The starting design was a nanobody set against a TusA family sulfurtransferase from Sulfolobaceae. All structures and changes in binding described here were computed, not measured.

Target sequence: MSSEPLKTREPDDTLDVIGESCPVPEMMAGKKLRKMKAGQVLEVLTDHQPAVDVTLPSLCKNLGYPYAVFKDGDVYKFRILKVG

Starting nanobody: QVQLVESGGGLVQAGGSLRLSCAASGSTSDIKVMGWYRQAPGKQRELVAAIYRGGFTVYADSVKGRFTISRGNAKNTVYLQMNSLSVEDTAVYYCAAGTSPEVELAYYPGGWNYWGQGTQVTVSS

Structure prediction before any mutation:
Amino acid sequence: MSSEPLKTREPDDTLDVIGESCPVPEMMAGKKLRKMKAGQVLEVLTDHQPAVDVTLPSLCKNLGYPYAVFKDGDVYKFRILKVG
Amino acid sequence: QVQLVESGGGLVQAGGSLRLSCAASGSTSDIKVMGWYRQAPGKQRELVAAIYRGGFTVYADSVKGRFTISRGNAKNTVYLQMNSLSVEDTAVYYCAAGTSPEVELAYYPGGWNYWGQGTQVTVSS
């Protein structure tokens, strides 16, 4: 791994959008990422399946930011590494 | 659309080092990750290392601390520096490129879009 795997590394910021629907999760994730520095990790907490399957992956692909996702109970932890 | 060309394979004694190179050409603008897989006789093809945009890297547990993946000055070239080689590292090594930034996909051959033809690495005792 670079310094640590994305899913074991402590996030630098957390966005809690549990209970929110599209476009809120991806819109707010984008807003947070713009304010973050390269090398930082954002964790997005969501229970909205279309955000996990479609819109957050699309955001990451458009930005070129590596990501990992895993589930903890009924909540997804979507971790995004801001790069360069 | 994308061609991957490996070089640097060969025969090396245990404890030695070898450096693999892979150059990508063609329609490379959508490449988000490049990496190396290997396949030893009788085994499944497995991830060795991957490097994402911005320099984020992933390694197989078996190579951590011994192998280093890096990008060349040209964005579409990657290297695999292999140190402290042992006979268990003997395999055909494949360069691969993918269009998804999802890190978990690096561990599955089906998560990669382009493959090189492979280069043999043989470690003798």

Residues are numbered sequentially along each chain, not by an antibody scheme, and all substitutions are in the binder. In its CDR3 loop, Pro101 and Val103 made backbone hydrogen bonds with the backbone of target Tyr67, a strand residue that binder Glu102 also touched. In CDR2, Tyr52 and Phe56 rested on target Pro66, Arg53 met target Gly64, and Thr57 and Tyr59 reached the target's N-terminus. Lys32 of CDR1 lay against target Lys61, in a helix.

## Candidate 1: Pro101 to Leu

Changing Pro101 to Leu in CDR3 left predicted binding about the same. Leucine kept the backbone bond to target Tyr67 but traded the helix residues Cys60 and Lys61 for the loop from Gly64 to Pro66, while binder Lys32 lost its contact. Gains and losses may have cancelled, and the starting design remained the incumbent, or best so far.

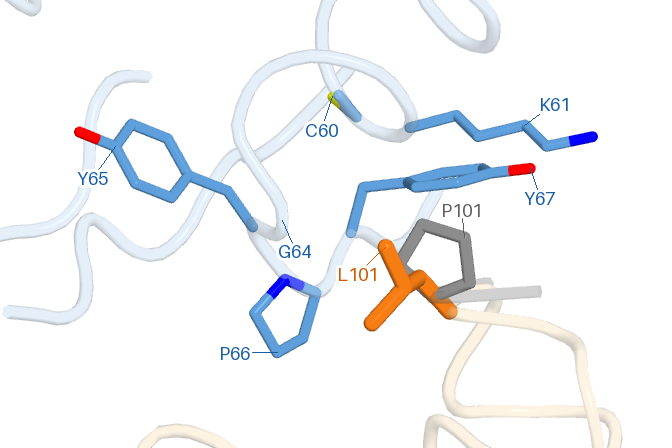
Pro101 to Leu, with the old side chain gray, the new one orange, and target residues including Cys60, Lys61 and Tyr67 blue. Only one of the repeated predictions is pictured each time, with dashes for its possible hydrogen bonds; the text follows the consensus of the predictions, so the two can differ.

## Candidate 2: Val103 to Met

With Val103 changed to Met in CDR3, the modelled interaction got weaker. Valine had rested on target Pro66 while bonding to the Tyr67 backbone. The variant could not be placed reliably, so it is only an inference that long, flexible methionine suited this strand pairing less well.

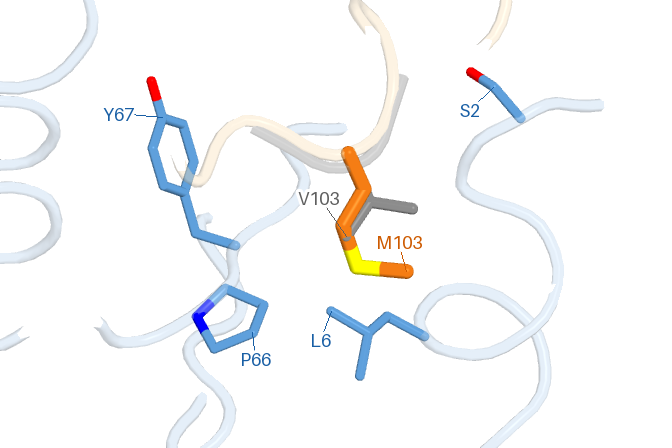
Val103 to Met, with target Ser2, Leu6, Pro66 and Tyr67.

## Candidate 3: Phe56 to Leu

Phe56 to Leu, in CDR2, came out far behind in the prediction. The ring had covered target Pro66 and Leu81, and no dependable binding arrangement emerged without it. Leucine is also hydrophobic, which suggests that size or flatness mattered too.

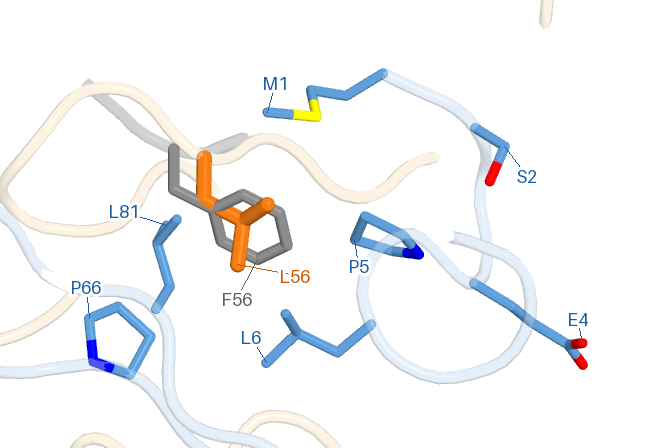
Phe56 to Leu, with target Pro66, Leu81 and N-terminal residues.

## Candidate 4: Phe56 to Val

The substitution of Phe56 to Val was expected to reduce affinity sharply. Where the variant sat was uncertain, but the short valine probably could not span target Pro66 and Leu81 as phenylalanine had.

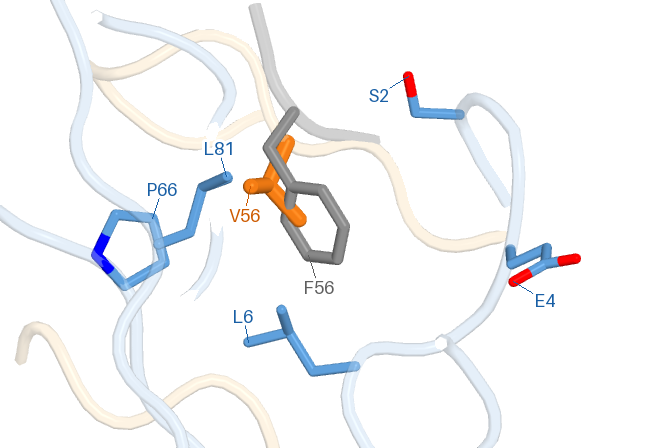
Phe56 to Val, overlaid on the incumbent's pose near target Leu6, Pro66 and Leu81.

## Candidate 5: Phe56 to Asn and Thr99 to Ile

Pairing Phe56 to Asn with Thr99 to Ile in CDR3 made the modelled interaction much weaker. Thr99 had only grazed target Lys61, and the variant had no trustworthy placement. A small polar amide facing target Pro66 and Leu81 is a plausible cause, though the two effects could not be separated.

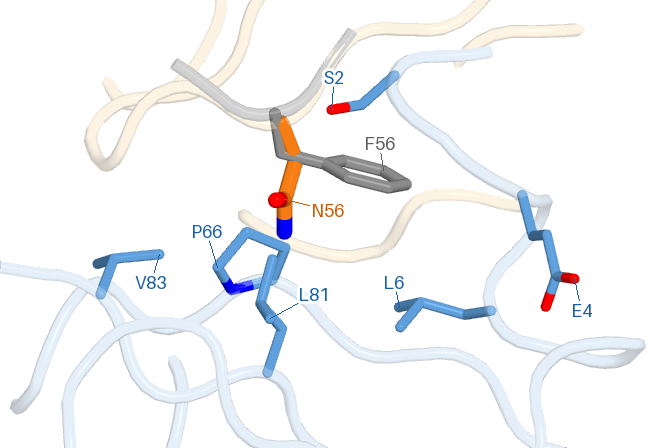
Phe56 to Asn, overlaid on the incumbent's pose near target Pro66, Leu81 and Val83.

## Candidate 6: Glu102 to Ser

Glu102 to Ser, in CDR3, came out ahead in the prediction and was carried forward. Serine touched target Tyr67 as glutamate had, but the nanobody shifted: binder Val58 now met target Pro5, binder Val103 reached target Glu4, and binder Glu104 met target Ala68. A small, uncharged side chain may have let the loop settle more closely along the strand.

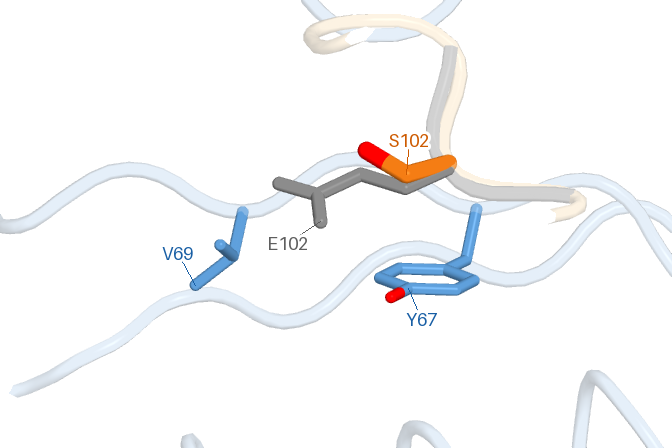
Glu102 to Ser, with target Tyr67 and Val69.

## Candidate 7: Pro101 to Met

On the new incumbent, Pro101 to Met made little difference to the prediction and was not kept. Like leucine, methionine left the target's helix for the loop from Gly64 to Pro66 and preserved the bond to Tyr67. Target Lys61 gained a salt bridge with binder Asp30 and a hydrogen bond with the backbone of binder Thr99, yet these brought no net benefit.

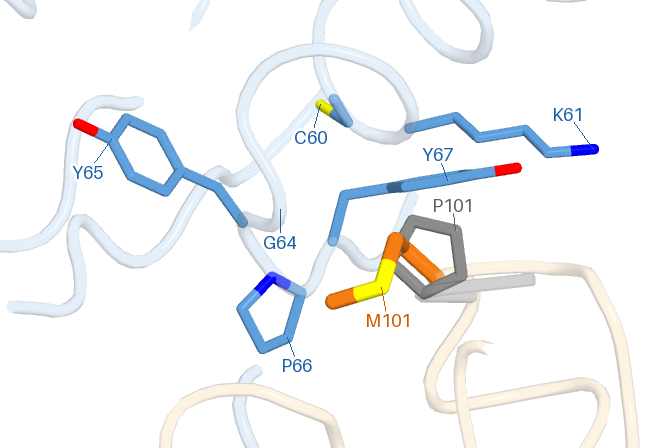
Pro101 to Met, with target Cys60, Lys61 and Gly64 through Tyr67.

## Candidate 8: Arg53 to Met and Glu104 to Ile

A large drop in affinity was predicted for Arg53 to Met in CDR2 together with Glu104 to Ile in CDR3. In the incumbent, Arg53 only brushed target Gly64 and Val83, whereas Glu104 lay on target Ala68 and Val69 and formed a salt bridge with Lys7. Isoleucine cannot make such a polar contact, but with two substitutions and no reliable structure, the cause stayed open.

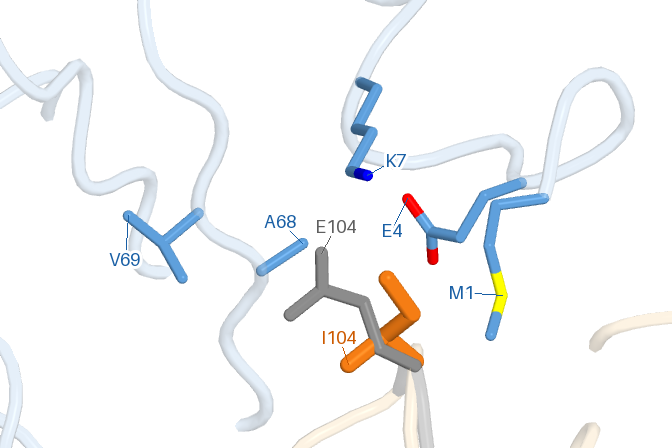
Glu104 to Ile, overlaid on the incumbent's pose near target Lys7, Ala68 and Val69.

## Candidate 9: Phe56 to Trp

The modelled interaction got far weaker on changing Phe56 to Trp. Phenylalanine by now sat among target Pro5, Pro66 and Leu81, and the variant found no convincing fit. With smaller residues also disfavored, the site appeared to need a particular size and shape, which the bulkier indole may have exceeded.

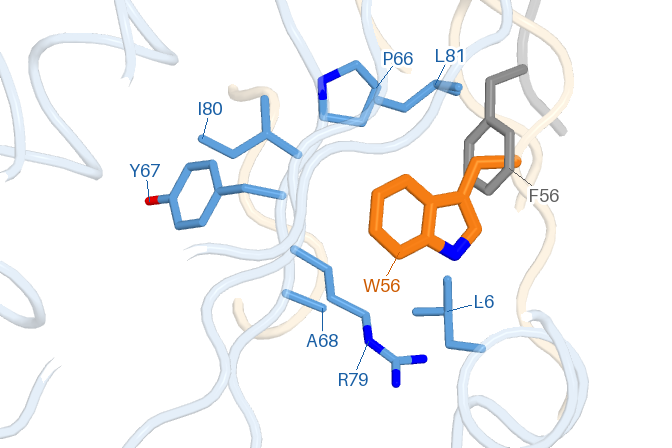
Phe56 to Trp, with target residues including Leu6, Pro66 and Leu81.

## Candidate 10: Tyr52 to Ser and Tyr107 to Ala

Combining Tyr52 to Ser in CDR2 with Tyr107 to Ala in CDR3 put the design far behind in the prediction. The rings had rested on target Pro66 and Met1, respectively, and the variant's position was unresolved. Removing both probably gave up too much buried surface, although either could have dominated.

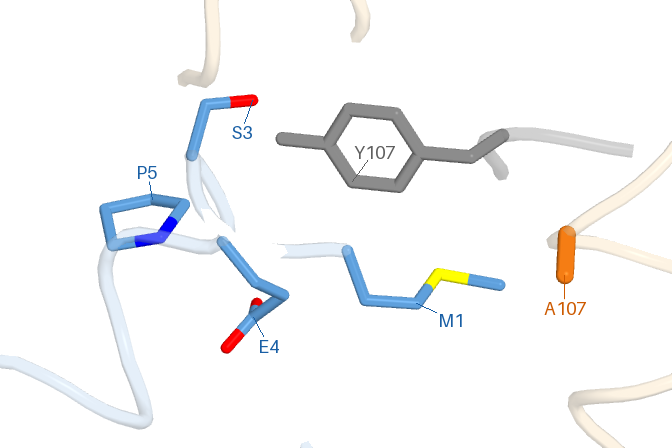
Tyr107 to Ala, overlaid on the incumbent's pose near target Met1, Ser3, Glu4 and Pro5.

## Candidate 11: Glu104 to Gln

Glu104 to Gln was expected to enhance affinity, and it joined Ser102 in the incumbent. Glutamine gave up the salt bridge to target Lys7, stayed against Ala68 and hydrogen-bonded to the backbone of Val69. Binder Pro101 also picked up target Tyr65. An amide can donate a hydrogen bond where a carboxylate cannot, and a bond to the strand may have been worth more than the charge pair.

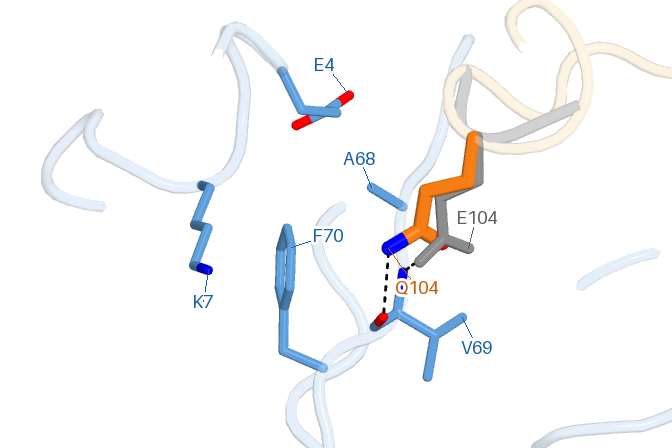
Glu104 to Gln, with target Glu4, Lys7, Ala68, Val69 and Phe70.

## Candidate 12: Pro101 to Met

Tried again with Gln104 present, Pro101 to Met came out about level in the prediction, so proline stayed. Methionine added target Gly64 and Pro66 and left Lys61, which again bonded with binder Asp30 and Thr99. Losses nearby may have offset this: binder Tyr52 came off target Pro66, and binder Val103 no longer packed against target Glu4 and Tyr67.

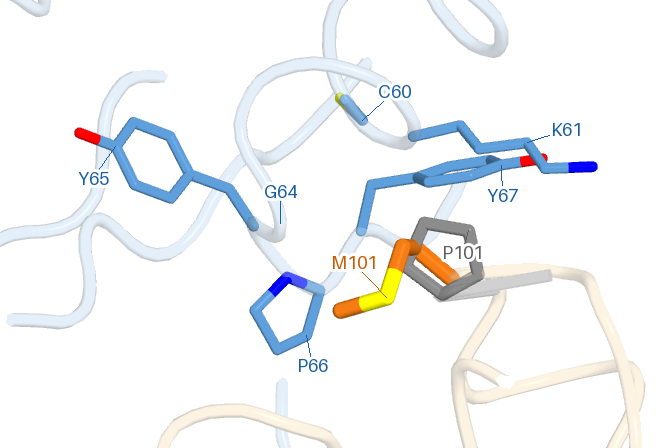
Pro101 to Met, with target residues including Cys60, Lys61, Pro66 and Tyr67.

## Candidate 13: Tyr108 to Ile

Predicted binding hardly moved with Tyr108 to Ile in CDR3, and the incumbent stood. Tyrosine had touched target Met1, whereas isoleucine made no lasting contact. This contact with the very end of the target chain apparently contributed little.

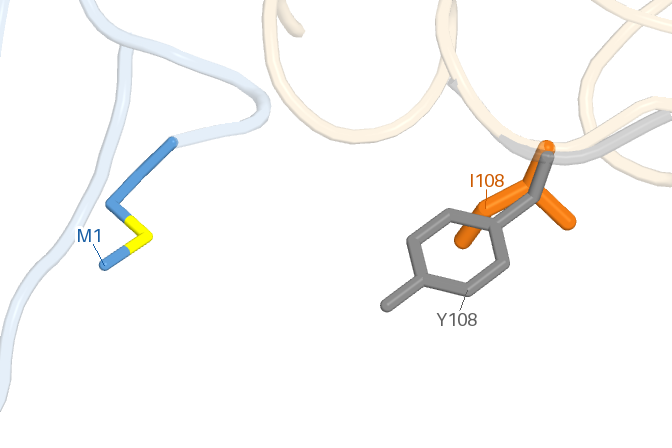
Tyr108 to Ile, with target Met1.

## Candidate 14: Arg53 to Leu and Val103 to Ile

Together, Arg53 to Leu and Val103 to Ile made the modelled interaction stronger, and both were kept. Leucine, like arginine, only skimmed target Gly64 and Val83. Isoleucine held on to target Pro66 and Tyr67, backbone bond included, and exchanged Glu4 for the nonpolar Pro5 and Leu6. Binder Lys32 gained a hydrogen bond to the backbone of target Lys61.

Unlike methionine, isoleucine retains valine's strand-favoring branch near the backbone, and it offers one more carbon than valine for packing. That could explain the gain, but neither substitution was tested alone.

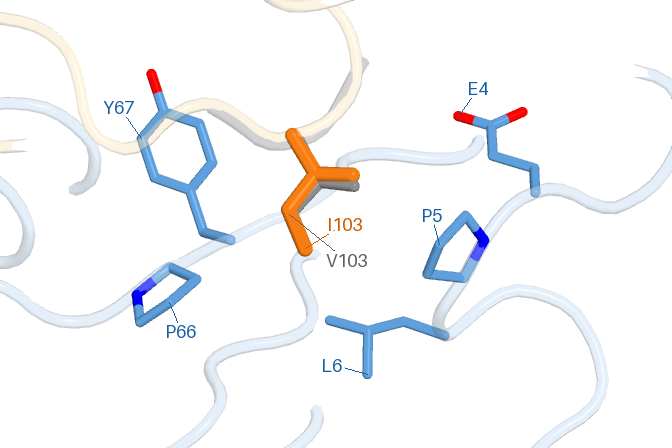
Val103 to Ile, with target Glu4, Pro5, Leu6, Pro66 and Tyr67.

## Candidate 15: Lys32 to Gln and Tyr59 to Phe

The candidate carrying Lys32 to Gln in CDR1 and Tyr59 to Phe in CDR2 came out ahead in the prediction and became the incumbent. Glutamine preserved both the packing and the hydrogen bond with target Lys61. Tyr59 by now had no persistent target contact, nor did its replacement.

Elsewhere, framework Asp61 of the binder gained a hydrogen bond to target Ser3, the backbone of binder Thr99 bonded to target Lys61, and binder Pro101 lost target Tyr65. Removing a positive charge beside the target's lysine may have helped, though the credit could not be divided.

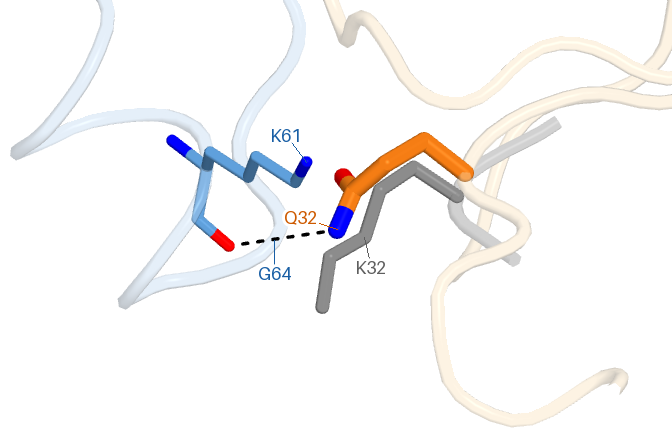
Lys32 to Gln, with target Lys61 and Gly64.

## Candidate 16: Tyr52 to Phe and Pro101 to Leu

Tyr52 to Phe with Pro101 to Leu was expected to reduce affinity, and neither was adopted. Phenylalanine still rested on target Pro66, and leucine spread over Gly64 to Pro66 while leaving Cys60. Binder Gln32 lost its hydrogen bond to target Lys61, and binder Gln104 lost the bond and packing it had by then made with target Glu4. These indirect losses may explain the result, and either substitution could have caused them.

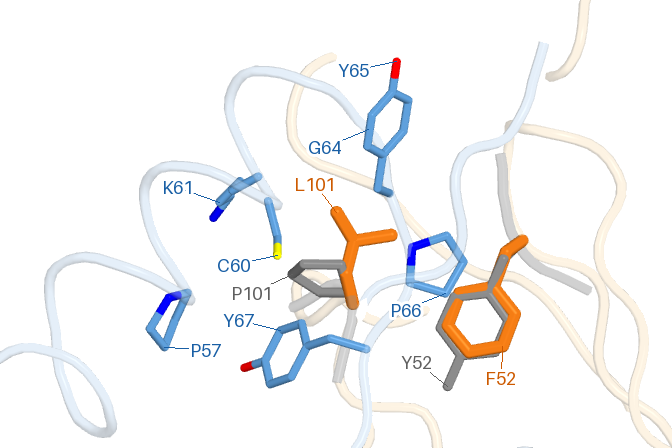
Pro101 to Leu and Tyr52 to Phe, with target residues including Cys60, Lys61, Pro66 and Tyr67.

## The final design

Candidate 15 was the best overall. It carried Lys32 to Gln, Arg53 to Leu, Tyr59 to Phe, Glu102 to Ser, Val103 to Ile and Glu104 to Gln, and came out far ahead of the start in the prediction, with a confidently modelled interface.

Final sequence: QVQLVESGGGLVQAGGSLRLSCAASGSTSDIQVMGWYRQAPGKQRELVAAIYLGGFTVFADSVKGRFTISRGNAKNTVYLQMNSLSVEDTAVYYCAAGTSPSIQLAYYPGGWNYWGQGTQVTVSS

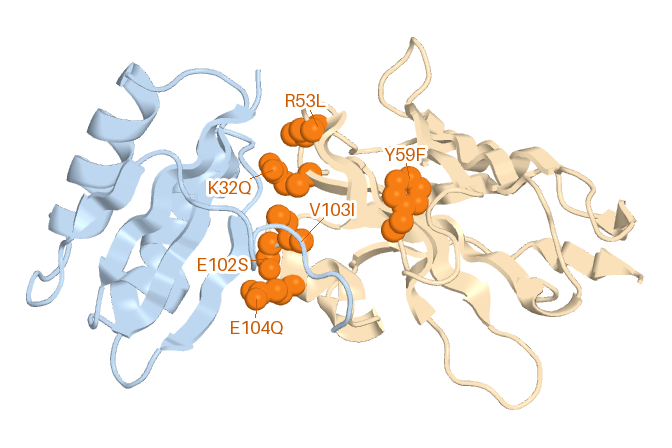
The final complex, with the target pale blue, the binder pale orange and the side chains that differ from the start as orange spheres.

The predictions favored a CDR3 that paired with the backbone of target Tyr67 through binder positions 101 and 103. Proline sufficed at 101, followed by a small, neutral serine at 102, a branched hydrophobic residue at 103, and an amide at 104 able to bond to the backbone of target Val69. In CDR2 they favored phenylalanine at 56, seated among target Pro5, Pro66 and Leu81. The best design also kept the rings of Tyr52 and Tyr107 and placed a neutral glutamine at 32 beside target Lys61, although the evidence for these came from paired substitutions.

The changes to avoid, by these predictions, were shrinking or enlarging binder Phe56, placing methionine at 103, stripping the rings from both 52 and 107, and combining Met53 with Ile104 or Phe52 with Leu101. Close nonpolar fit and hydrogen bonds to the target's backbone appeared to count for more than salt bridges.